The starting design is an antibody Fv set against an AsnC family transcriptional regulator from Actinomycetota.

Target sequence: MIKAYILVQTEVGAAGQVTETVRSLPGVRSAEIVAGPYDAIVVAEAPTVQSLGREVIAAVQEVPRITRTTTCTVVEF

Starting design: VH: QVQLVQSGAEVKKPGSSVKVSCKASGYNFDSYAIHWVRQAPGQGLEWMGEILPVIGRTDYNQRFKGRVTITADESTSTAYMELSSLRSEDTAVYYCARGSPETPHGLAIWGQGTLVTVSS VL: DIVMTQTPLSLSVTPGQPASISCRSSQSLVSTDGVSLLHWYLQKPGQSPQLLIYEVSKRASGVPDRFSGSGSGTDFTLKISRVEAEDVGVYYCMQSGEYPITFGQGTKLEIK

Co-folded model of the target and the binder:
């Protein structure tokens, strides 16, 4: 399993609806409203890097009122 | 007050199709996936697929070999499941179900079920 | 597909006595954050399934505290500390961590 954090910026006032919707997506483990340079942090997992991009990240990016996403894939040394 | 109300029982012949509706109320229809689960008489539960209405994303159980189509109409807050090329083995109660804020991937809310009988 | 296997498939319990139902998955349900998407449902005669326990051990709203869930990895258990007449029905485990979503075959609970 590949784990990633997806940092999400939303339209003003949209973080509640965005996180509610994103939590329903396959591969999304959690979504939380945060304070700071981003409006939400999403924890995602997938079996492969390919499926993370094609299945999970792509679906998150389709959610209305998201303005930007930045994906941070977890690495272990 | 979240409710899922399904269409009534149907009797169908083999080879035909059925389309079951699931009307949602009491919540933001767009934000929650609607799942379809069936139960043949005396048998267990079988997941058929889901739709997330706001983006139209569907996921299907490949067991149905492309015979199932799930759609949603946001303007009426209604999801539909169509099963084509019906066989007698498709006789079952069909449920729609939804997650909750506490458990988005658990099926917390269920419709009343729709009996579909396939016989010649 | 993840196969969910329940044991026993049927049990008959004297009112007031405990009951225990096992659910085993064909592969580990632990995600990278340690949370298992393993849920328990009760289907009372003539009714739709109702959620009892979600994420292994969390009780759904309105579910009495005599119901509890436990387990990890591939082995999960639903316990009823004191069975009541209203607990009659078929119990299902379900995993929603991987697609397709799959259910156990069910455990029928009867009162002696």
């Amino acid at each position: 399993m590949i784990k990633a954090y997806i940092l999400v910026q939303t339209e003003v006032g949209a973080a509640g609806q965005v996180t509610e919707t994103v939590r329903s997506l396959p591969g999304v483990r959690s979504a939380e409203i945060v304070a700071g340079p981003y409006d939400a942090i999403v924890v995602a997992e997938a079996p492969t890097v390919q499926s993370l991009g094609r299945e999970v990240i792509a679906a998150v990016q389709e959610v209305p009122r998201i303005t930007r996403t930045t994906t941070c894939t977890v690495v272990e040394f | 007050q979240v409710q899922l109300v399904q269409s009534g029982a149907e009797v169908k012949k083999p080879g035909s199709s059925v389309k079951v509706s699931c009307k949602a109320s009491g919540y933001n229809f767009d934000s929650y996936a609607i799942h379809w689960v069936r139960q043949a008489p005396g048998q267990g539960l079988e997941w058929m697929g889901e739709i997330l209405p706001v983006i139209g994303r569907t996921d299907y159980n490949q067991r149905f070999k492309g015979r199932v189509t799930i759609t949603a109409d946001e303007s009426t807050s209604t999801a539909y499941m169509e099963l084509s090329s019906l066989r007698s083995e498709d006789t079952a109660v069909y449920y729609c179900a939804r997650g909750s804020p506490e458990t988005p991937h658990g099926l917390a809310i269920w419709g009343q079920g729709t009996l579909v009988t396939v016989s010649s | 597909d993840i196969v969910m296997t329940q044991t026993p498939l049927s049990l008959s319990v004297t009112p007031g006595q405990p009951a225990s139902i096992s659910c085993r998955s064909s592969q580990s349900l632990v995600s990278t954050d340690g949370v298992s998407l393993l849920h328990w449902y009760l289907q009372k005669p003539g009714q739709s399934p109702q959620l009892l326990i979600y994420e292994v051990s969390k009780r759904a709203s309105g579910v009495p505290d005599r119901f509890s869930g436990s387990g990890s990895g591939t082995d999960f258990t639903l316990k009823i500390s004191r069975v009541e007449a209203e607990d009659v029905g078929v119990y299902y485990c379900m995993q929603s961590g991987e697609y397709p979503i799959t259910f156990g075959q069910g455990t029928k609970l009867e009162i002696k």

The heavy chain lies across the target's helices around E20 and E55 and the loop around L25. The light chain covers the strands bearing target K3, R29 and E45. Numbering is sequential along each chain. All structures here are modeled, and every verdict on binding is a prediction drawn from them, not a measurement.

## Heavy-chain H105F

Does heavy-chain H105F weaken binding? Yes, it is predicted to, severely. This CDR-H3 histidine hydrogen-bonds to the target backbone at R23 and V28. Phenylalanine cannot, which may explain the loss, though the variant yields no reliable structure to check.

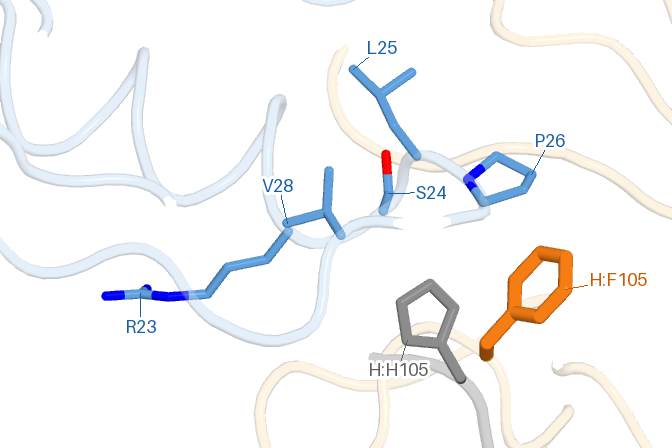
Heavy-chain H105F, with the old side chain gray, the new one orange, and target residues including R23 and V28 blue. In every panel, a dashed line is a polar contact in that particular model; a bond that most other predictions lack is treated as absent in the text.

## Heavy-chain S31A+L52T

Does heavy-chain S31A+L52T damage binding? It does; predicted binding suffers. In CDR-H1, alanine gives up serine's hydrogen bond and packing with target T21. In CDR-H2, threonine only grazes target L25, where leucine rested. Neither edit can be blamed alone.

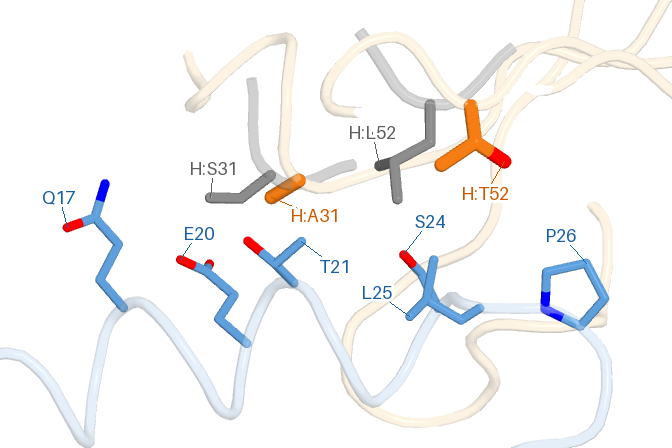
Heavy-chain S31A+L52T near target E20, T21 and L25.

## Light-chain L37Y+G97R

How would the binder fare with light-chain L37Y+G97R? Likely worse than the reference, the best design so far. The CDR-L1 tyrosine adds a hydrogen bond to target R29, and the CDR-L3 arginine reaches target M1 and forms a salt bridge with E45. Light-chain V35 loses its backbone bond to R29, but the contacts don't clearly explain the decline.

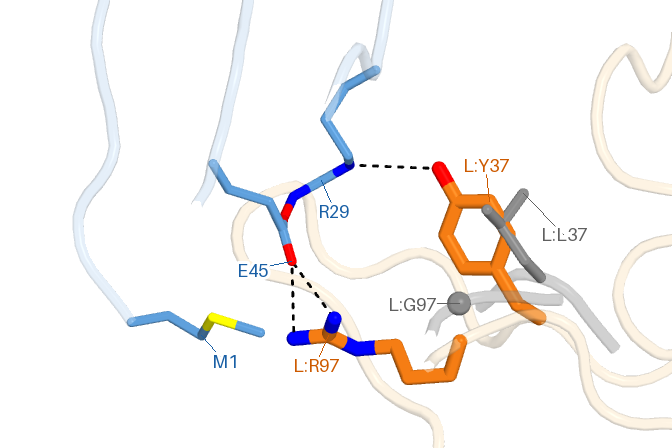
Light-chain L37Y+G97R with target M1, R29 and E45.

## Heavy-chain N28L

Would the heavy-chain N28L variant outcompete the reference? No, it is expected to lose. The CDR-H1 asparagine skims target Q17 and E20, while leucine settles against Q17. Perhaps this polar rim poorly suits a hydrophobic group.

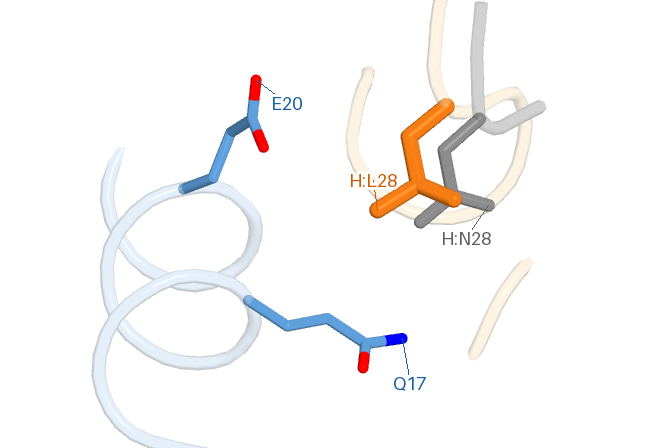
Heavy-chain N28L beside target Q17 and E20.

## Light-chain T32V

Does light-chain T32V weaken binding? No, it is predicted to strengthen it. Valine swaps this CDR-L1 threonine's hydroxyl for a methyl, dropping the side-chain hydrogen bond to target E45 and the contact with M1. It still leans on target K3 and E45 and bonds to E45 through its backbone, while light-chain D33 now meets target R29. The hydroxyl may not have repaid the cost of shedding water. This variant becomes the reference.

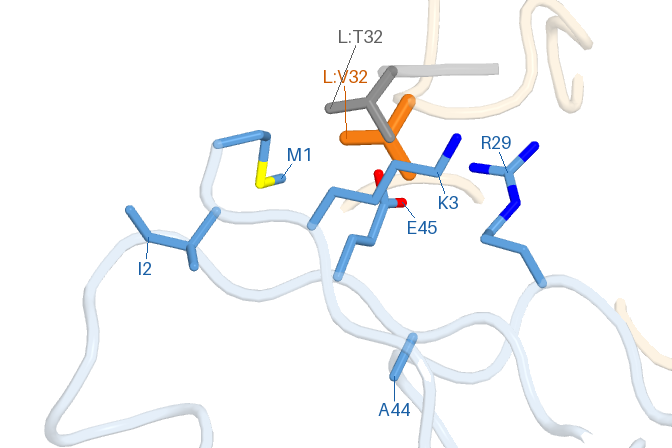
Light-chain T32V among target M1, K3 and E45.

## Light-chain S31A+L37Q

Is light-chain S31A+L37Q harmful to binding? It isn't; modeled binding improves. These CDR-L1 positions trade roles around target R29: alanine packs where serine hydrogen-bonded, and glutamine hydrogen-bonds where leucine packed. That arrangement may better fit arginine's nonpolar stem and charged tip, even though light-chain V35 loses its backbone bond to R29. Both edits carry forward and share the credit.

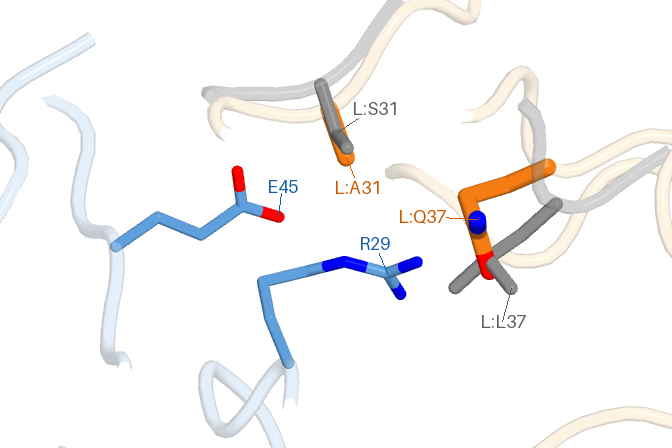
Light-chain S31A+L37Q with target R29 and E45.

## Heavy-chain Y32R + light-chain V32S

Were the binder to carry heavy-chain Y32R + light-chain V32S, how would it fare? Likely far worse than the reference. The edits remove a CDR-H1 ring that contacts target E20 and a valine nestled against target K3 and E45. The complex cannot be modeled with confidence, so the new contacts are unknown.

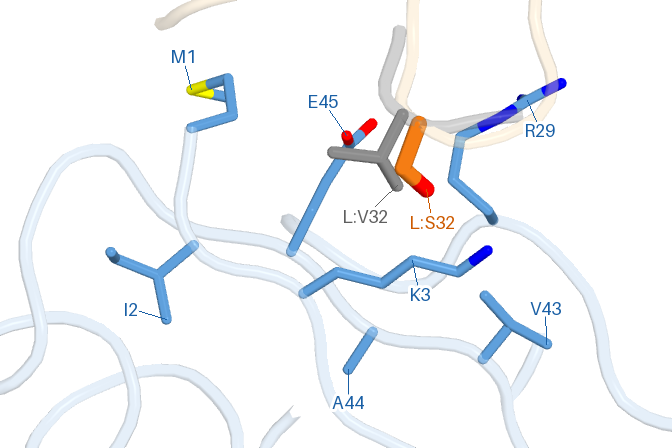
Light-chain V32S near target M1, K3 and E45.

## Heavy-chain L52S

Would heavy-chain L52S beat the reference to the target? Yes, plausibly it would. Serine gives up leucine's packing against target L25, and heavy-chain H105 also loses hold of L25. Meanwhile heavy-chain V54 replaces heavy-chain S31 against target T21. A smaller residue may let CDR-H2 seat more comfortably. L52S joins the reference.

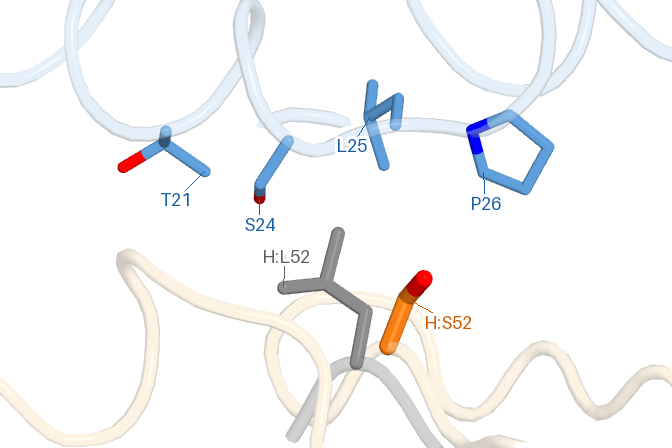
Heavy-chain L52S beside target T21, L25 and P26.

## Light-chain D33E

Does light-chain D33E weaken binding? Yes, the predicted loss is large. This CDR-L1 aspartate forms a salt bridge with target R29. Glutamate, one carbon longer, turns to target K3 and V43 instead, and light-chain A31 and Q37 lose their R29 contacts too. Reach seems to matter as well as charge.

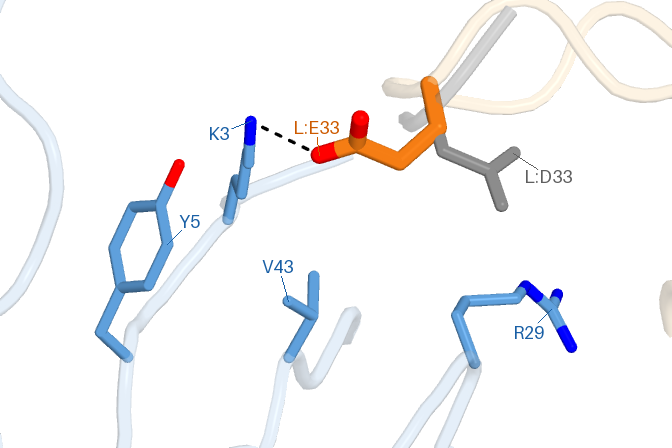
Light-chain D33E with target K3, R29 and V43.

## Heavy-chain R57Y

Does heavy-chain R57Y damage binding? It does; computed binding suffers badly. The CDR-H2 arginine pairs with the charge of target E55 and hydrogen-bonds to its backbone. Tyrosine retains only the contact with target P26, suggesting that this acidic helix wants a positive partner.

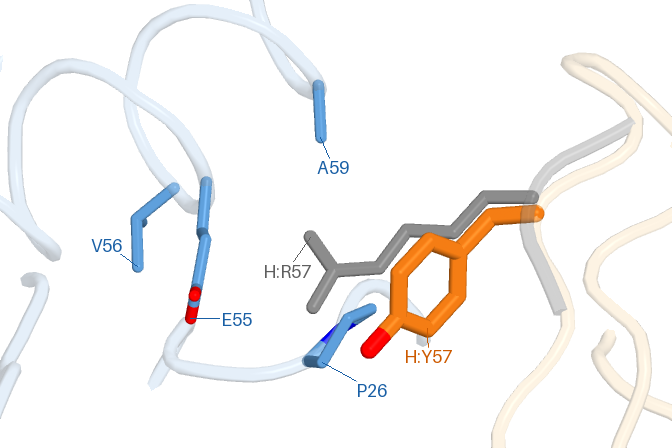
Heavy-chain R57Y near target P26 and E55.

## Heavy-chain P104E + light-chain E55R

How would heavy-chain P104E + light-chain E55R compare with the reference? Likely far worse. The CDR-H3 proline rests on target R23 and S24, while the CDR-L2 glutamate hardly reaches target R29. Losing proline could loosen the loop, and arginine could repel R29, but no dependable structure emerges to test either idea.

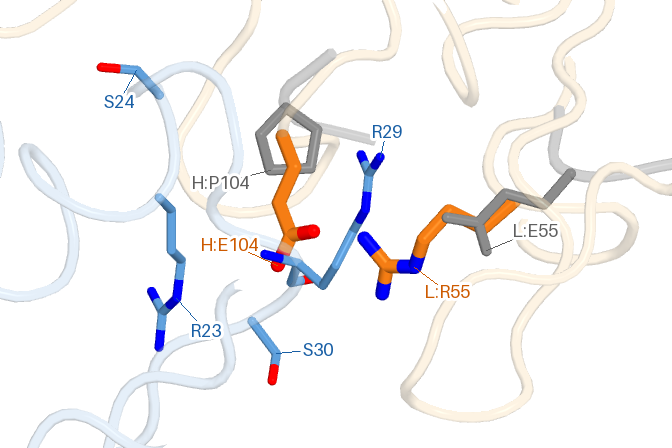
Heavy-chain P104E + light-chain E55R with target R23, S24 and R29.

## Heavy-chain S52L + light-chain V32T

Would heavy-chain S52L + light-chain V32T outcompete the reference? No, it is expected to lose by a wide margin. Both edits restore starting residues. Leucine regains target L25, threonine regains its hydrogen bond to target E45, and heavy-chain V54 leaves target T21. As the earlier single edits suggested, those restored contacts seem to cost more than they return.

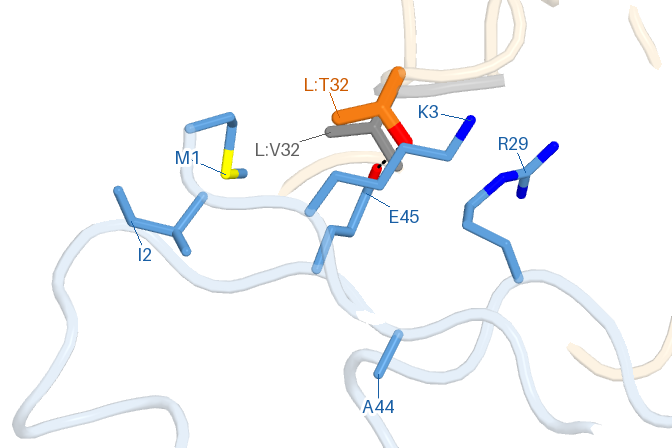
Light-chain V32T beside target K3 and E45.

## Heavy-chain S31L

Does heavy-chain S31L weaken binding? Yes, in the prediction it does. Leucine keeps serine's packing against target E20 and its backbone bond to target S24, and heavy-chain I55 picks up target L25. The contacts leave this loss unexplained.

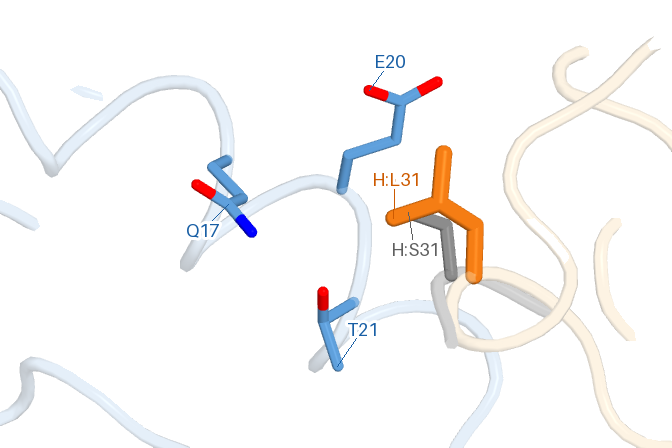
Heavy-chain S31L near target Q17, E20 and T21.

## Heavy-chain Y32W

Is heavy-chain Y32W damaging? It is; predicted binding suffers. Tryptophan still lies against target E20 but lacks tyrosine's hydrogen bond to it. A well-placed hydroxyl appears to be worth more here than a larger ring.

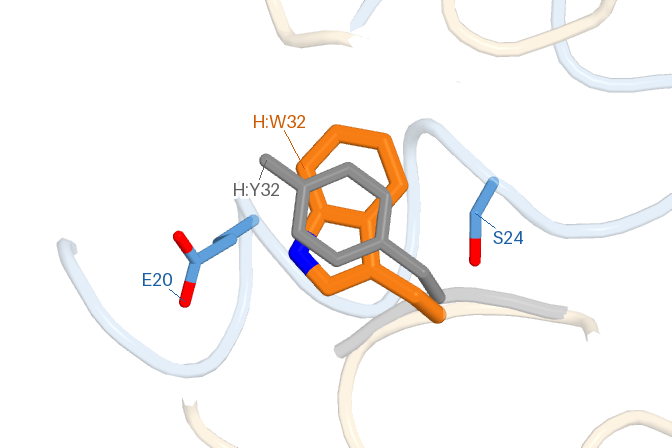
Heavy-chain Y32W with target E20 and S24.

## Light-chain A31T+V32P

With light-chain A31T+V32P, how would the binder fare? Likely far worse than the reference. Proline keeps valine's packing but has no backbone NH to offer target E45. Light-chain residue 31 leaves target R29, light-chain D33 and Q37 lose their bonds to it, and D33 ends up near the like-charged E45. Together, the edits appear to shift CDR-L1.

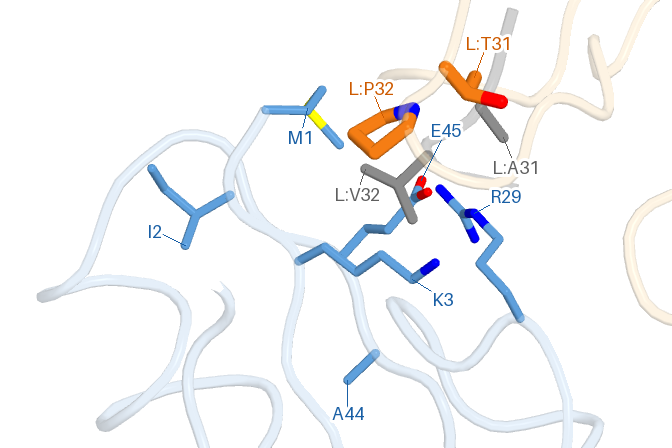
Light-chain A31T+V32P among target K3, R29 and E45.

## Heavy-chain V54L

Would heavy-chain V54L win out over the reference? No, plausibly it would lose. Both side chains touch target T21 and P64, so the contacts offer no clear cause. Leucine may simply be too long.

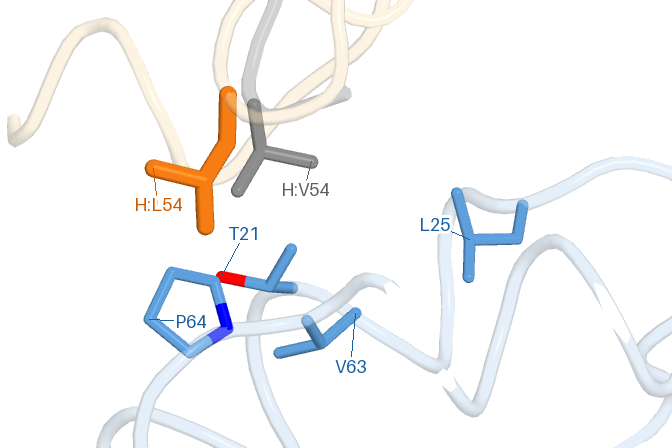
Heavy-chain V54L beside target T21 and P64.

## Light-chain Y99N

Does light-chain Y99N weaken binding? No, predicted binding looks about the same. Asparagine loses the CDR-L3 tyrosine's contact with target P26. Heavy-chain R57 also leaves P26 and moves its salt bridge from target E55 to E62, possibly compensating. The reference keeps its tyrosine.

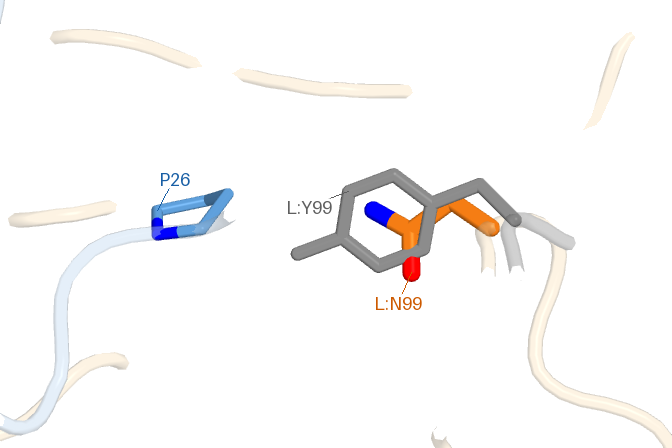
Light-chain Y99N near target P26.

## What the target favors

The best design carries heavy-chain L52S and light-chain S31A+T32V+L37Q. It is predicted to bind far better than the start, with a confidently modeled interface.

Final design: VH: QVQLVQSGAEVKKPGSSVKVSCKASGYNFDSYAIHWVRQAPGQGLEWMGEISPVIGRTDYNQRFKGRVTITADESTSTAYMELSSLRSEDTAVYYCARGSPETPHGLAIWGQGTLVTVSS VL: DIVMTQTPLSLSVTPGQPASISCRSSQSLVAVDGVSQLHWYLQKPGQSPQLLIYEVSKRASGVPDRFSGSGSGTDFTLKISRVEAEDVGVYYCMQSGEYPITFGQGTKLEIK

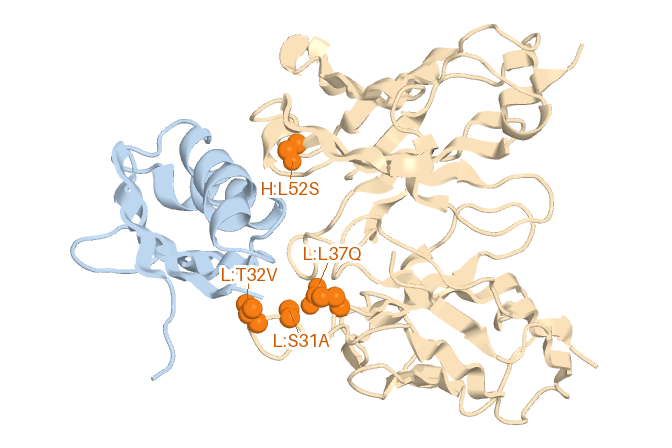
The final complex, with the target pale blue, the binder pale orange, and side chains that differ from the start as orange spheres.

On the light chain, the predictions favor surrounding target R29 with a small alanine at 31, a short acid at 33 and glutamine at 37. Position 32 does best as valine, which packs against target M1, K3 and E45 while keeping its backbone bond to E45.

On the heavy chain, they favor histidine at 105 for the target backbone, tyrosine at 32 for target E20, and arginine at 57 for the acidic helix. Compact residues complete the fit: serines at 31 and 52, valine at 54, and probably proline at 104, which was changed only in a pair.

The predictions discourage extra bulk at heavy-chain 31, 52 and 54, leucine at heavy-chain 28, and edits that draw CDR-L1 away from target R29. An added contact helps only if the surrounding loop can accommodate it.